Nanobody variants against a Sporosarcina STAS domain

A phenylalanine sits in a loop just ahead of a helix in the target, a STAS domain-containing protein from Sporosarcina. That loop, the helix and the serine-rich stretch beyond it made up the site for the nanobody reviewed here. All structures and outcomes were computed by a predictive model rather than measured, and real binding may differ.

Target sequence: MNQIKEIEQLKATIAKYEEIISETSVPIITSIIDNTILLPIVGYIDKERMERIRTKVLEYAGEHRNTEAAVFDFSSIRLSDEEGLEMLTLELQLMQSELQLMGIRPIMVGFTPPFVRQMVSSGVSSEVESYANFKAALQTLMGEKGLSFSKD

Starting nanobody: QVQLQESGGGLVQAGGSLRLSCTTSGFTSSIKILSWFRQAPGEEREFVGAIRLKTGNTYYADSVKGRFTISRDNAKNTFYLQMNSLKTEDTAVYYCAALLMNLYDFPDKDYYQYWGQGTQVTVSS

Predicted complex (target, then binder):
Amino acid sequence: MNQIKEIEQLKATIAKYEEIISETSVPIITSIIDNTILLPIVGYIDKERMERIRTKVLEYAGEHRNTEAAVFDFSSIRLSDEEGLEMLTLELQLMQSELQLMGIRPIMVGFTPPFVRQMVSSGVSSEVESYANFKAALQTLMGEKGLSFSKD
Amino acid sequence: QVQLQESGGGLVQAGGSLRLSCTTSGFTSSIKILSWFRQAPGEEREFVGAIRLKTGNTYYADSVKGRFTISRDNAKNTFYLQMNSLKTEDTAVYYCAALLMNLYDFPDKDYYQYWGQGTQVTVSS
């Protein structure tokens, strides 16, 4: 009797934490650049998280039909092992294909030289618009819309 | 998959001019950035300049701004480095390189996978 009640409480706690993780794992931020969203991705990346990211972005785009670009900031990600880079590469190719079918320009930031070289070797890099950091991506997007930062 | 070949190097007096060419072949439609690097003996390759193919924008290292100009001829799959007001410090092997991703940090040689064989430029005083 107490053991059954304890199991039910643990299940409810687990379900609550799973909901919190799901809600916080795919932040979507509207930017000052019109029709452009930002996704700052922090922490461990696995296939399931990449799937949640894709799903959330596609749902957002369906609700906001004016979405033209999505900037994914991977600067602070961690991969679980050496195979994680290969997994990430394949999932980025899938995400790019899905977003382009929706008319959404995918933009990636936070790419290190070893990661970029692996992507080029696997044939994925030819399809991915990439920047080393968010500042570079923002400067390009602003320039295309006739906006600029003043340099002092 | 992408091949690069430099030409146009040689000996030139200080204050003179020289034009380098880089011919690209293979999967050239995949190239996003074309760059020039140079290497003096005992030094690392250093960035000289680049052209981003999507926009046509050009970028130059501070040491060569105002003296060097990058241009390209899409019909010939060739891009050029026009070098004016040459100095002895410009003496180096010049390499063209191709980047298949649209990266802002394209002056970092560690991103490049495709390089030409190099062409020697010697500037005499």

Residues are numbered sequentially along each chain, without an antibody numbering scheme. The starting nanobody was the initial running best.

Provided Y111F was present, the binder's hold on the target was predicted to stay about the same. In CDR3, Tyr111 had hydrogen-bonded to the backbone of target Phe111 and rested against that residue, Thr112, Pro113 and Val116. Phenylalanine lost the bond and the Phe111 contact but kept the others, suggesting that the hydroxyl was dispensable. Tyrosine was retained.

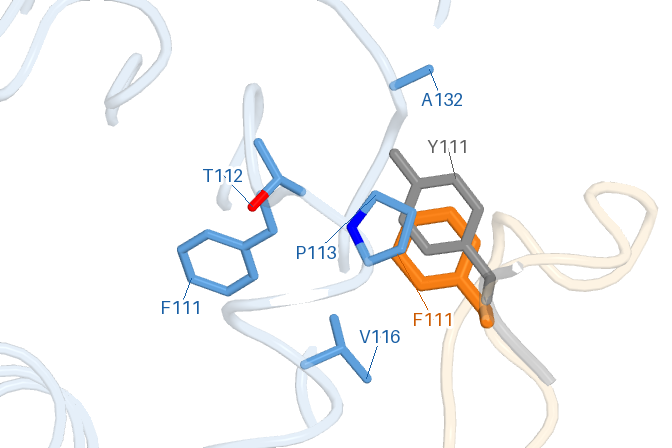
Y111F, with the old side chain in gray, the new one in orange, and target residues including Phe111, Pro113 and Val116 in blue. Here and below, any dashes link polar atoms that lie close in one sampled model; the text follows the consensus of the predictions, so the two can differ.

Predicted affinity after M101S stood far below that of the running best. Met101, in CDR3, had lain among target Phe111, Val116, Met119, Val120, Ser125 and Val128, a largely hydrophobic patch. The serine candidate could not be placed reliably, probably because so small and polar a side chain could not cover that surface.

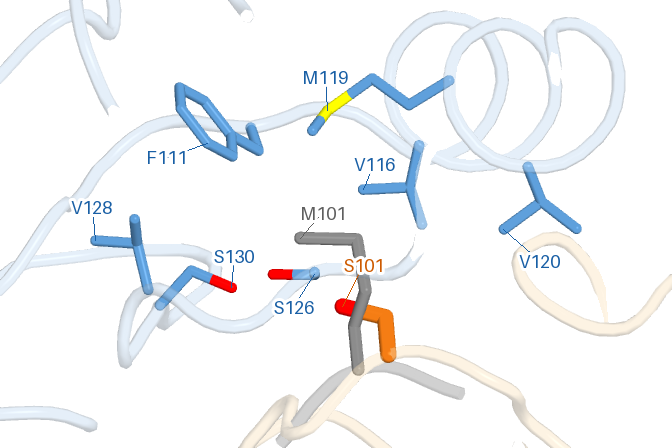
M101S beside target Phe111, Val116, Met119 and Val120.

Relative to the running best, Y111L seemed in the model to disfavor complex formation. Where the binder's tyrosine had met target Phe111, Thr112, Pro113 and Val116, leucine yielded no dependable arrangement. Since phenylalanine had been tolerated, a flat ring apparently offered something that a branched hydrocarbon did not.

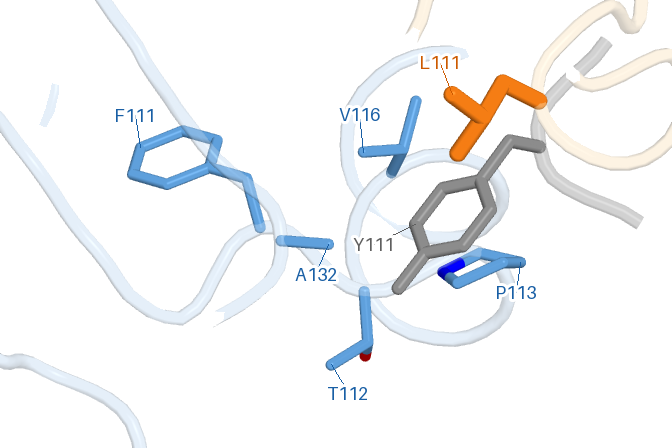
Y111L near target Phe111, Thr112, Pro113 and Val116.

The Y114H substitution was predicted to be neutral with respect to affinity. Neither tyrosine nor histidine at this position at the end of CDR3 touched the target consistently, which plausibly explained the indifference. The edit was not kept.

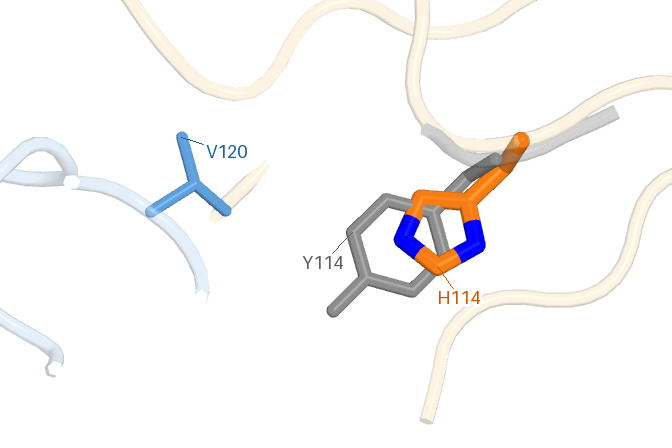
Y114H shown with target Val120.

The computed binding outcome for Y104K, compared with the running best, was a gain. In CDR3, Tyr104 had leaned on target Tyr131 and Ala136. Lysine kept the Tyr131 contact and formed a backbone-to-backbone hydrogen bond with target Ser130. Elsewhere, binder Lys32 gained a salt bridge to target Glu127, and binder Leu100 a backbone bond to target Ser126. The flexible side chain may have let the loop settle closer. This candidate became the running best.

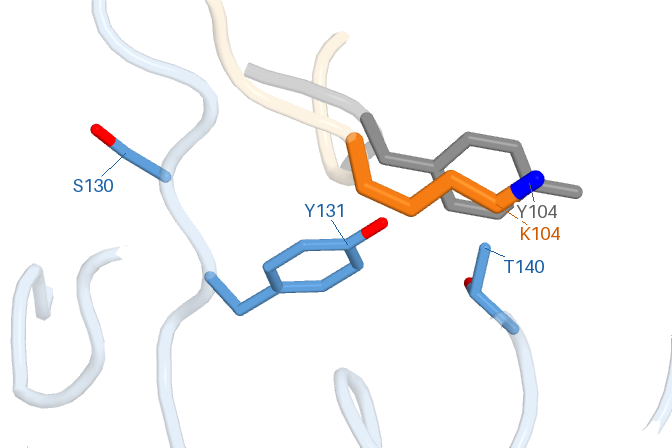
Y104K near target Ser130 and Tyr131, with the old binder laid onto the new pose.

The Y111K candidate was classed by prediction as strongly affinity-reducing. The binder lost the ring that had covered target Pro113 and Val116, and no trustworthy complex emerged. Lysine's charge was probably costly to bury against those nonpolar side chains.

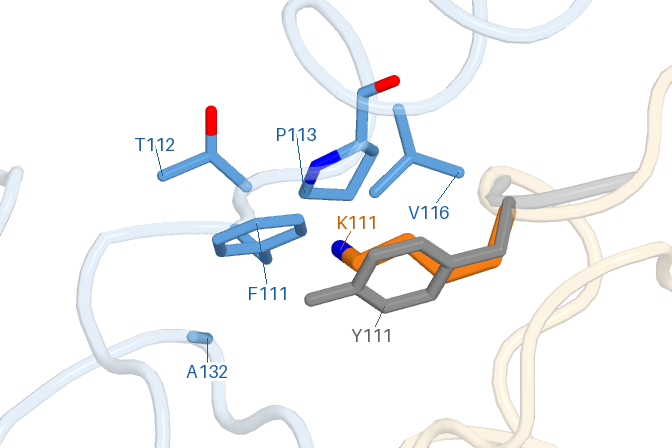
Y111K laid onto the earlier pose, beside target Phe111, Pro113 and Val116.

With S30G present, the binder's grip was expected to remain much as it was. Ser30, in CDR1, only grazed target Ser125, and glycine did the same. The side chain appeared to contribute little at this edge of the site, and the running best was unchanged.

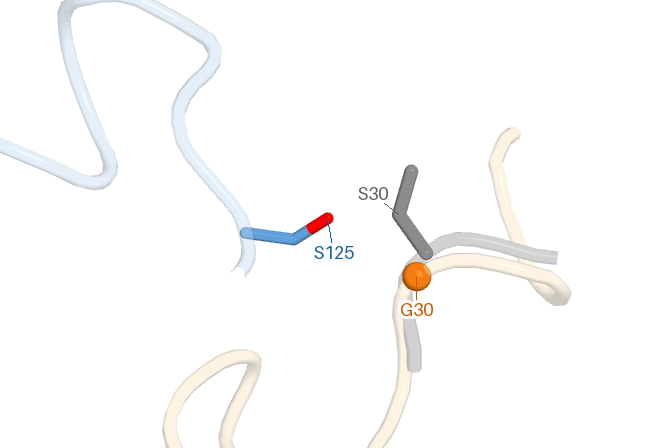
S30G next to target Ser125.

Modelled affinity after Y111R fell far below that of the running best. The binder tyrosine's hydrogen bond to target Phe111 and its packing around Pro113 gave way to an uncertain placement. Arginine has a flat tip, but it is charged and sits on a long chain, which likely made it a poor substitute for the ring.

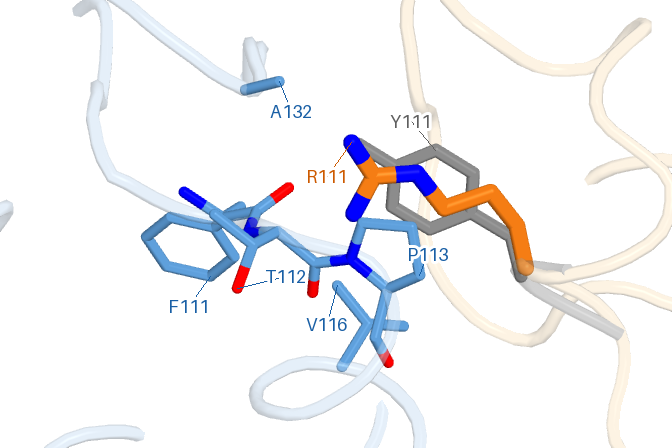
Y111R laid onto the earlier pose, near target Phe111, Thr112 and Pro113.

Against the running best, Q113H seemed to leave predicted complex formation unaffected. Gln113, in CDR3, had touched Val120 on the target helix, and histidine reached both Val120 and Ser121. The added contact brought no evident benefit, so glutamine stayed.

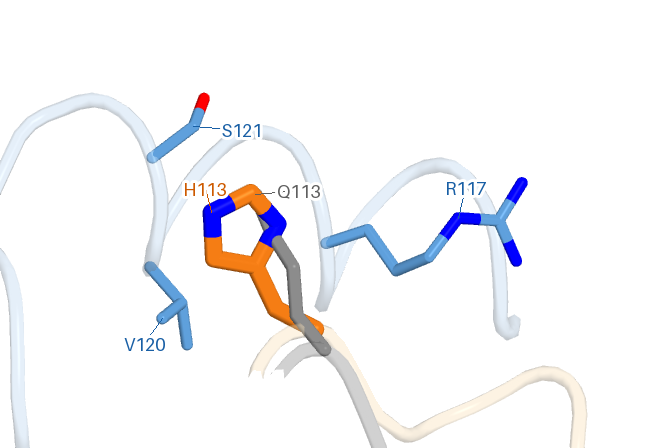
Q113H alongside target Arg117, Val120 and Ser121.

The Y111L substitution, now made in the binder carrying Lys104, was predicted to reduce affinity sharply. Once again, no reliable pose replaced the tyrosine's fit against target Phe111, Thr112, Pro113 and Val116. The backbone bonds gained elsewhere in CDR3 apparently could not compensate for the missing ring.

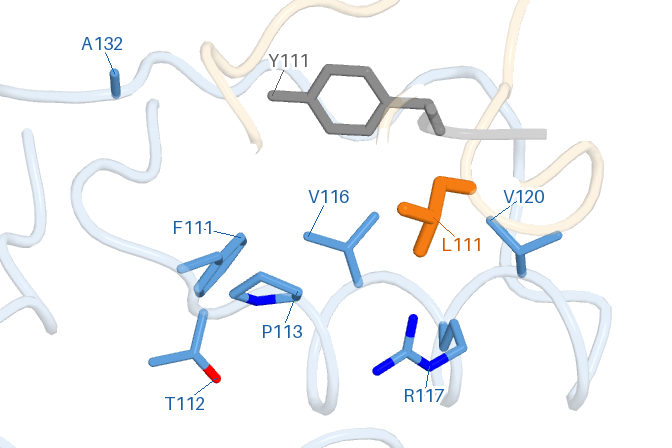
Y111L with target Phe111, Pro113, Val116 and Arg117.

For Y111W, the modelled binding outcome against the running best was a large loss. Tryptophan kept the binder position aromatic, yet gave no convincing arrangement where tyrosine had met target Phe111 and Pro113. Its fused rings may have been too bulky, implying that size and shape mattered along with aromatic character.

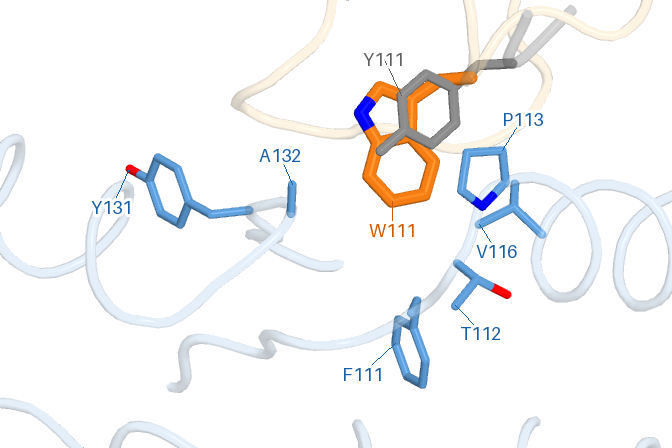
W at binder position 111, from Y111W, beside target Phe111, Pro113 and Tyr131.

The L100Q+Q113F candidate was classed as affinity-enhancing in the prediction. In CDR3, Gln100 kept leucine's contact with target Val120 but lost the backbone bond to Ser126. Binder Phe113 lay against target Val116 and Arg117, whereas glutamine had touched Val120. Binder Lys104 added contacts with target Glu129 and Ser130, while binder Lys32 lost its salt bridge. A ring could suit valine and the long stem of arginine, but neither edit was tested alone, so neither could take the credit. Both were carried forward.

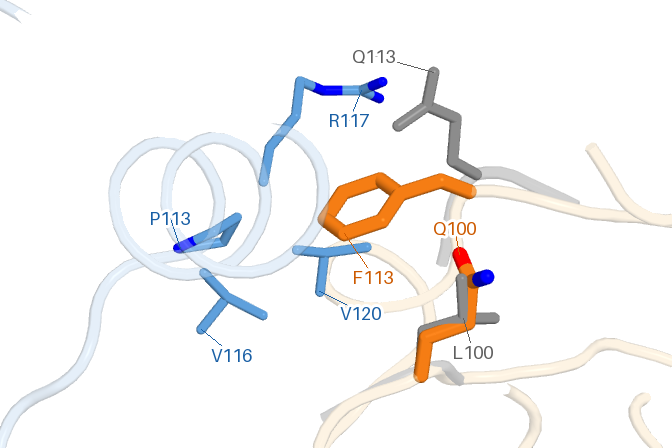
L100Q+Q113F near target Val116, Arg117 and Val120, with the old binder laid onto the new pose.

With F113K in place, the binder was predicted to hold the target about as firmly as before. Lysine traded the ring's contacts with target Val116 and Arg117 for Val120 and a hydrogen bond to Ser121. The pose shifted, restoring the salt bridge from binder Lys32 to target Glu127 but taking binder Met101 off target Phe111 and Val116. These changes may have offset one another, and phenylalanine stayed.

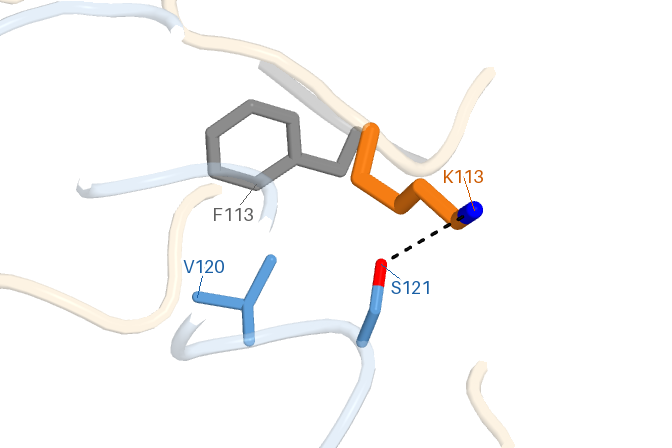
F113K near target Val120 and Ser121, with the old binder laid onto the new pose.

Expected affinity after K104R stood level with that of the running best. Arginine preserved the backbone bond to target Ser130 and the contact with Tyr131. It formed a salt bridge with target Glu129 but also approached the like-charged target Arg105, which perhaps cancelled the benefit. Lysine was retained.

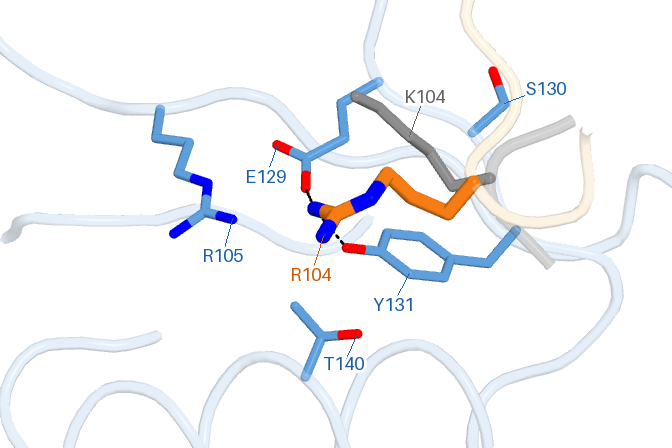
K104R among target Arg105, Glu129, Ser130 and Tyr131.

Relative to the running best, K32I appeared to favor complex formation in the model. In that design Lys32, in CDR1, had no steady partner, whereas isoleucine nestled against target Ser126 and Glu127. Binder Lys54 also reached Glu127, and binder Gln100 gained a backbone bond to Ser126, although binder Lys104 lost some packing. A compact side chain may have seated this target loop better than a mobile lysine. The edit joined the running best.

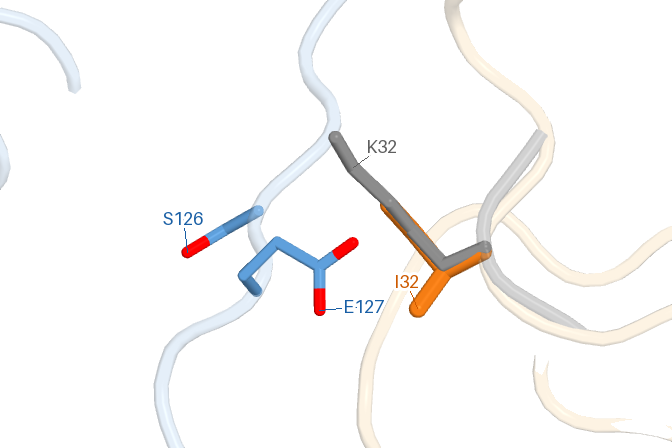
K32I beside target Ser126 and Glu127, with the old binder laid onto the new pose.

The paired substitutions K104I+Y111L greatly reduced predicted affinity. The pose shifted, and binder Ile104 kept neither lysine's backbone bond to target Ser130 nor its Tyr131 contact. Binder Leu111 still touched target Pro113 and Val116 but let go of Phe111 and Thr112. Y111L had already been harmful alone, so the share due to K104I remained unknown.

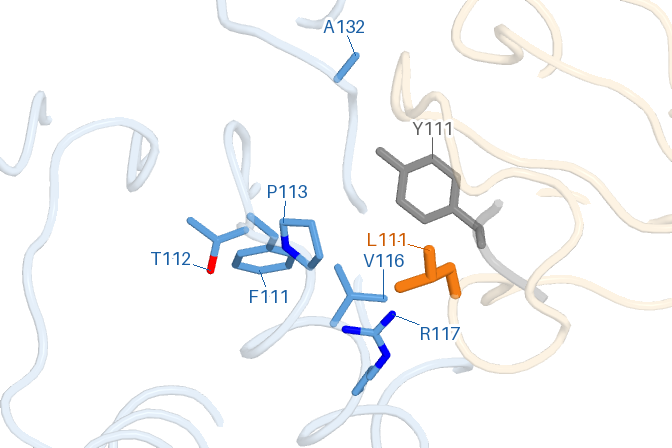
The Y111L edit of the pair, with target Phe111, Thr112, Pro113 and Val116.

The predicted binding outcome for M101F, measured against the running best, was a gain. In that design, binder Met101 touched target Met119, Val124, Ser125 and Ser126. Phenylalanine kept all of these and extended to Phe111, Val116 and Val120. Its broad ring probably filled the hydrophobic patch more fully, outweighing losses elsewhere that included a hydrogen bond from binder Asp105 to target Ala132. The edit was carried forward.

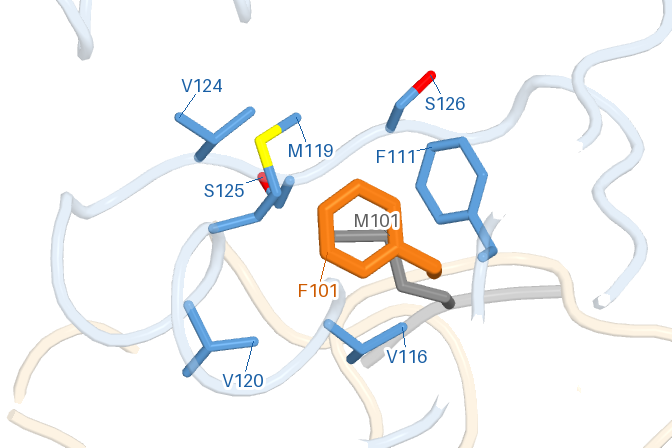
M101F among target Phe111, Val116, Met119, Val120 and Val124.

The prediction classed F27H+Y111Q as strongly affinity-reducing. Phe27, in CDR1, had only brushed target Gly123, while binder Tyr111 had been well seated against target Phe111, Thr112, Pro113 and Val116. The candidate had no reliable placement. Loss of the tyrosine ring would fit the earlier results, but the two edits were not separated.

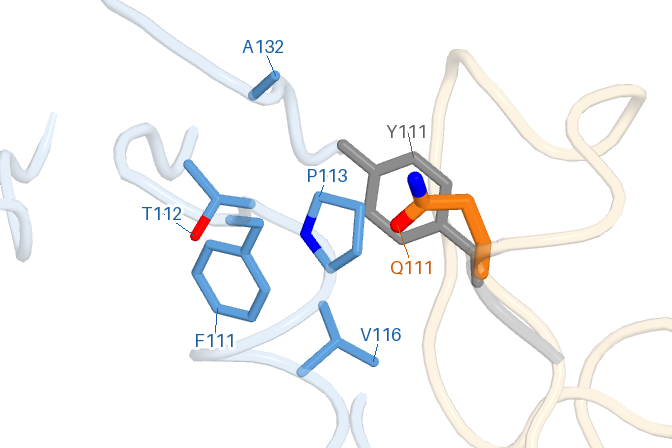
Y111Q laid onto the earlier pose, beside target Phe111, Pro113 and Val116.

The best design overall carried K32I+L100Q+M101F+Y104K+Q113F. It ranked far above the start in predicted binding, and its interface was modelled with confidence.

Final nanobody: QVQLQESGGGLVQAGGSLRLSCTTSGFTSSIIILSWFRQAPGEEREFVGAIRLKTGNTYYADSVKGRFTISRDNAKNTFYLQMNSLKTEDTAVYYCAALQFNLKDFPDKDYYFYWGQGTQVTVSS

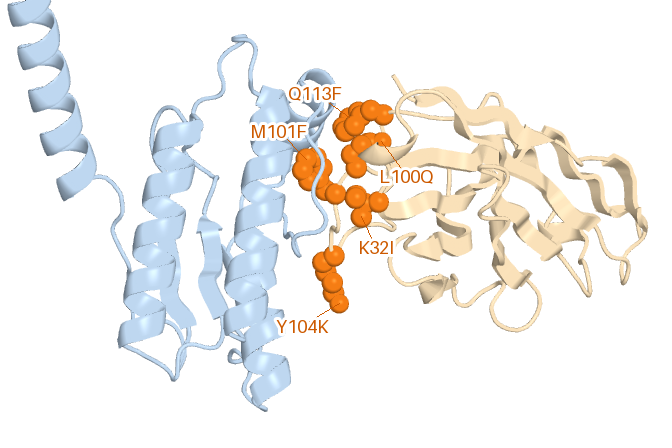
The whole final complex, with the target pale blue, the binder pale orange, and side chains that differ from the start as orange spheres.

The predictions favored a binder whose CDR3 covered the target's nonpolar surface with two anchors. Binder position 101 needed a large hydrophobic side chain against target Phe111, Val116, Met119 and Val120, with phenylalanine ahead of methionine. Binder position 111 needed a six-membered aromatic ring beside target Thr112, Pro113 and Val116, where tyrosine and phenylalanine served about equally.

Around these anchors, the favored design paired backbones, joining binder Gln100, Asn102 and Lys104 to the target loop at Ser126 and Ser130. Lysine or arginine suited binder position 104, and isoleucine suited position 32 next to target Glu127, which formed a salt bridge with binder Arg52 in CDR2. Binder Gln100 and Phe113 were supported only as a pair, and position 113 also accepted lysine. The edits tried at binder positions 30 and 114 made little difference.

Above all, the predictions argued against a small polar residue such as serine at binder position 101, and against a charged, branched aliphatic or oversized side chain at binder position 111.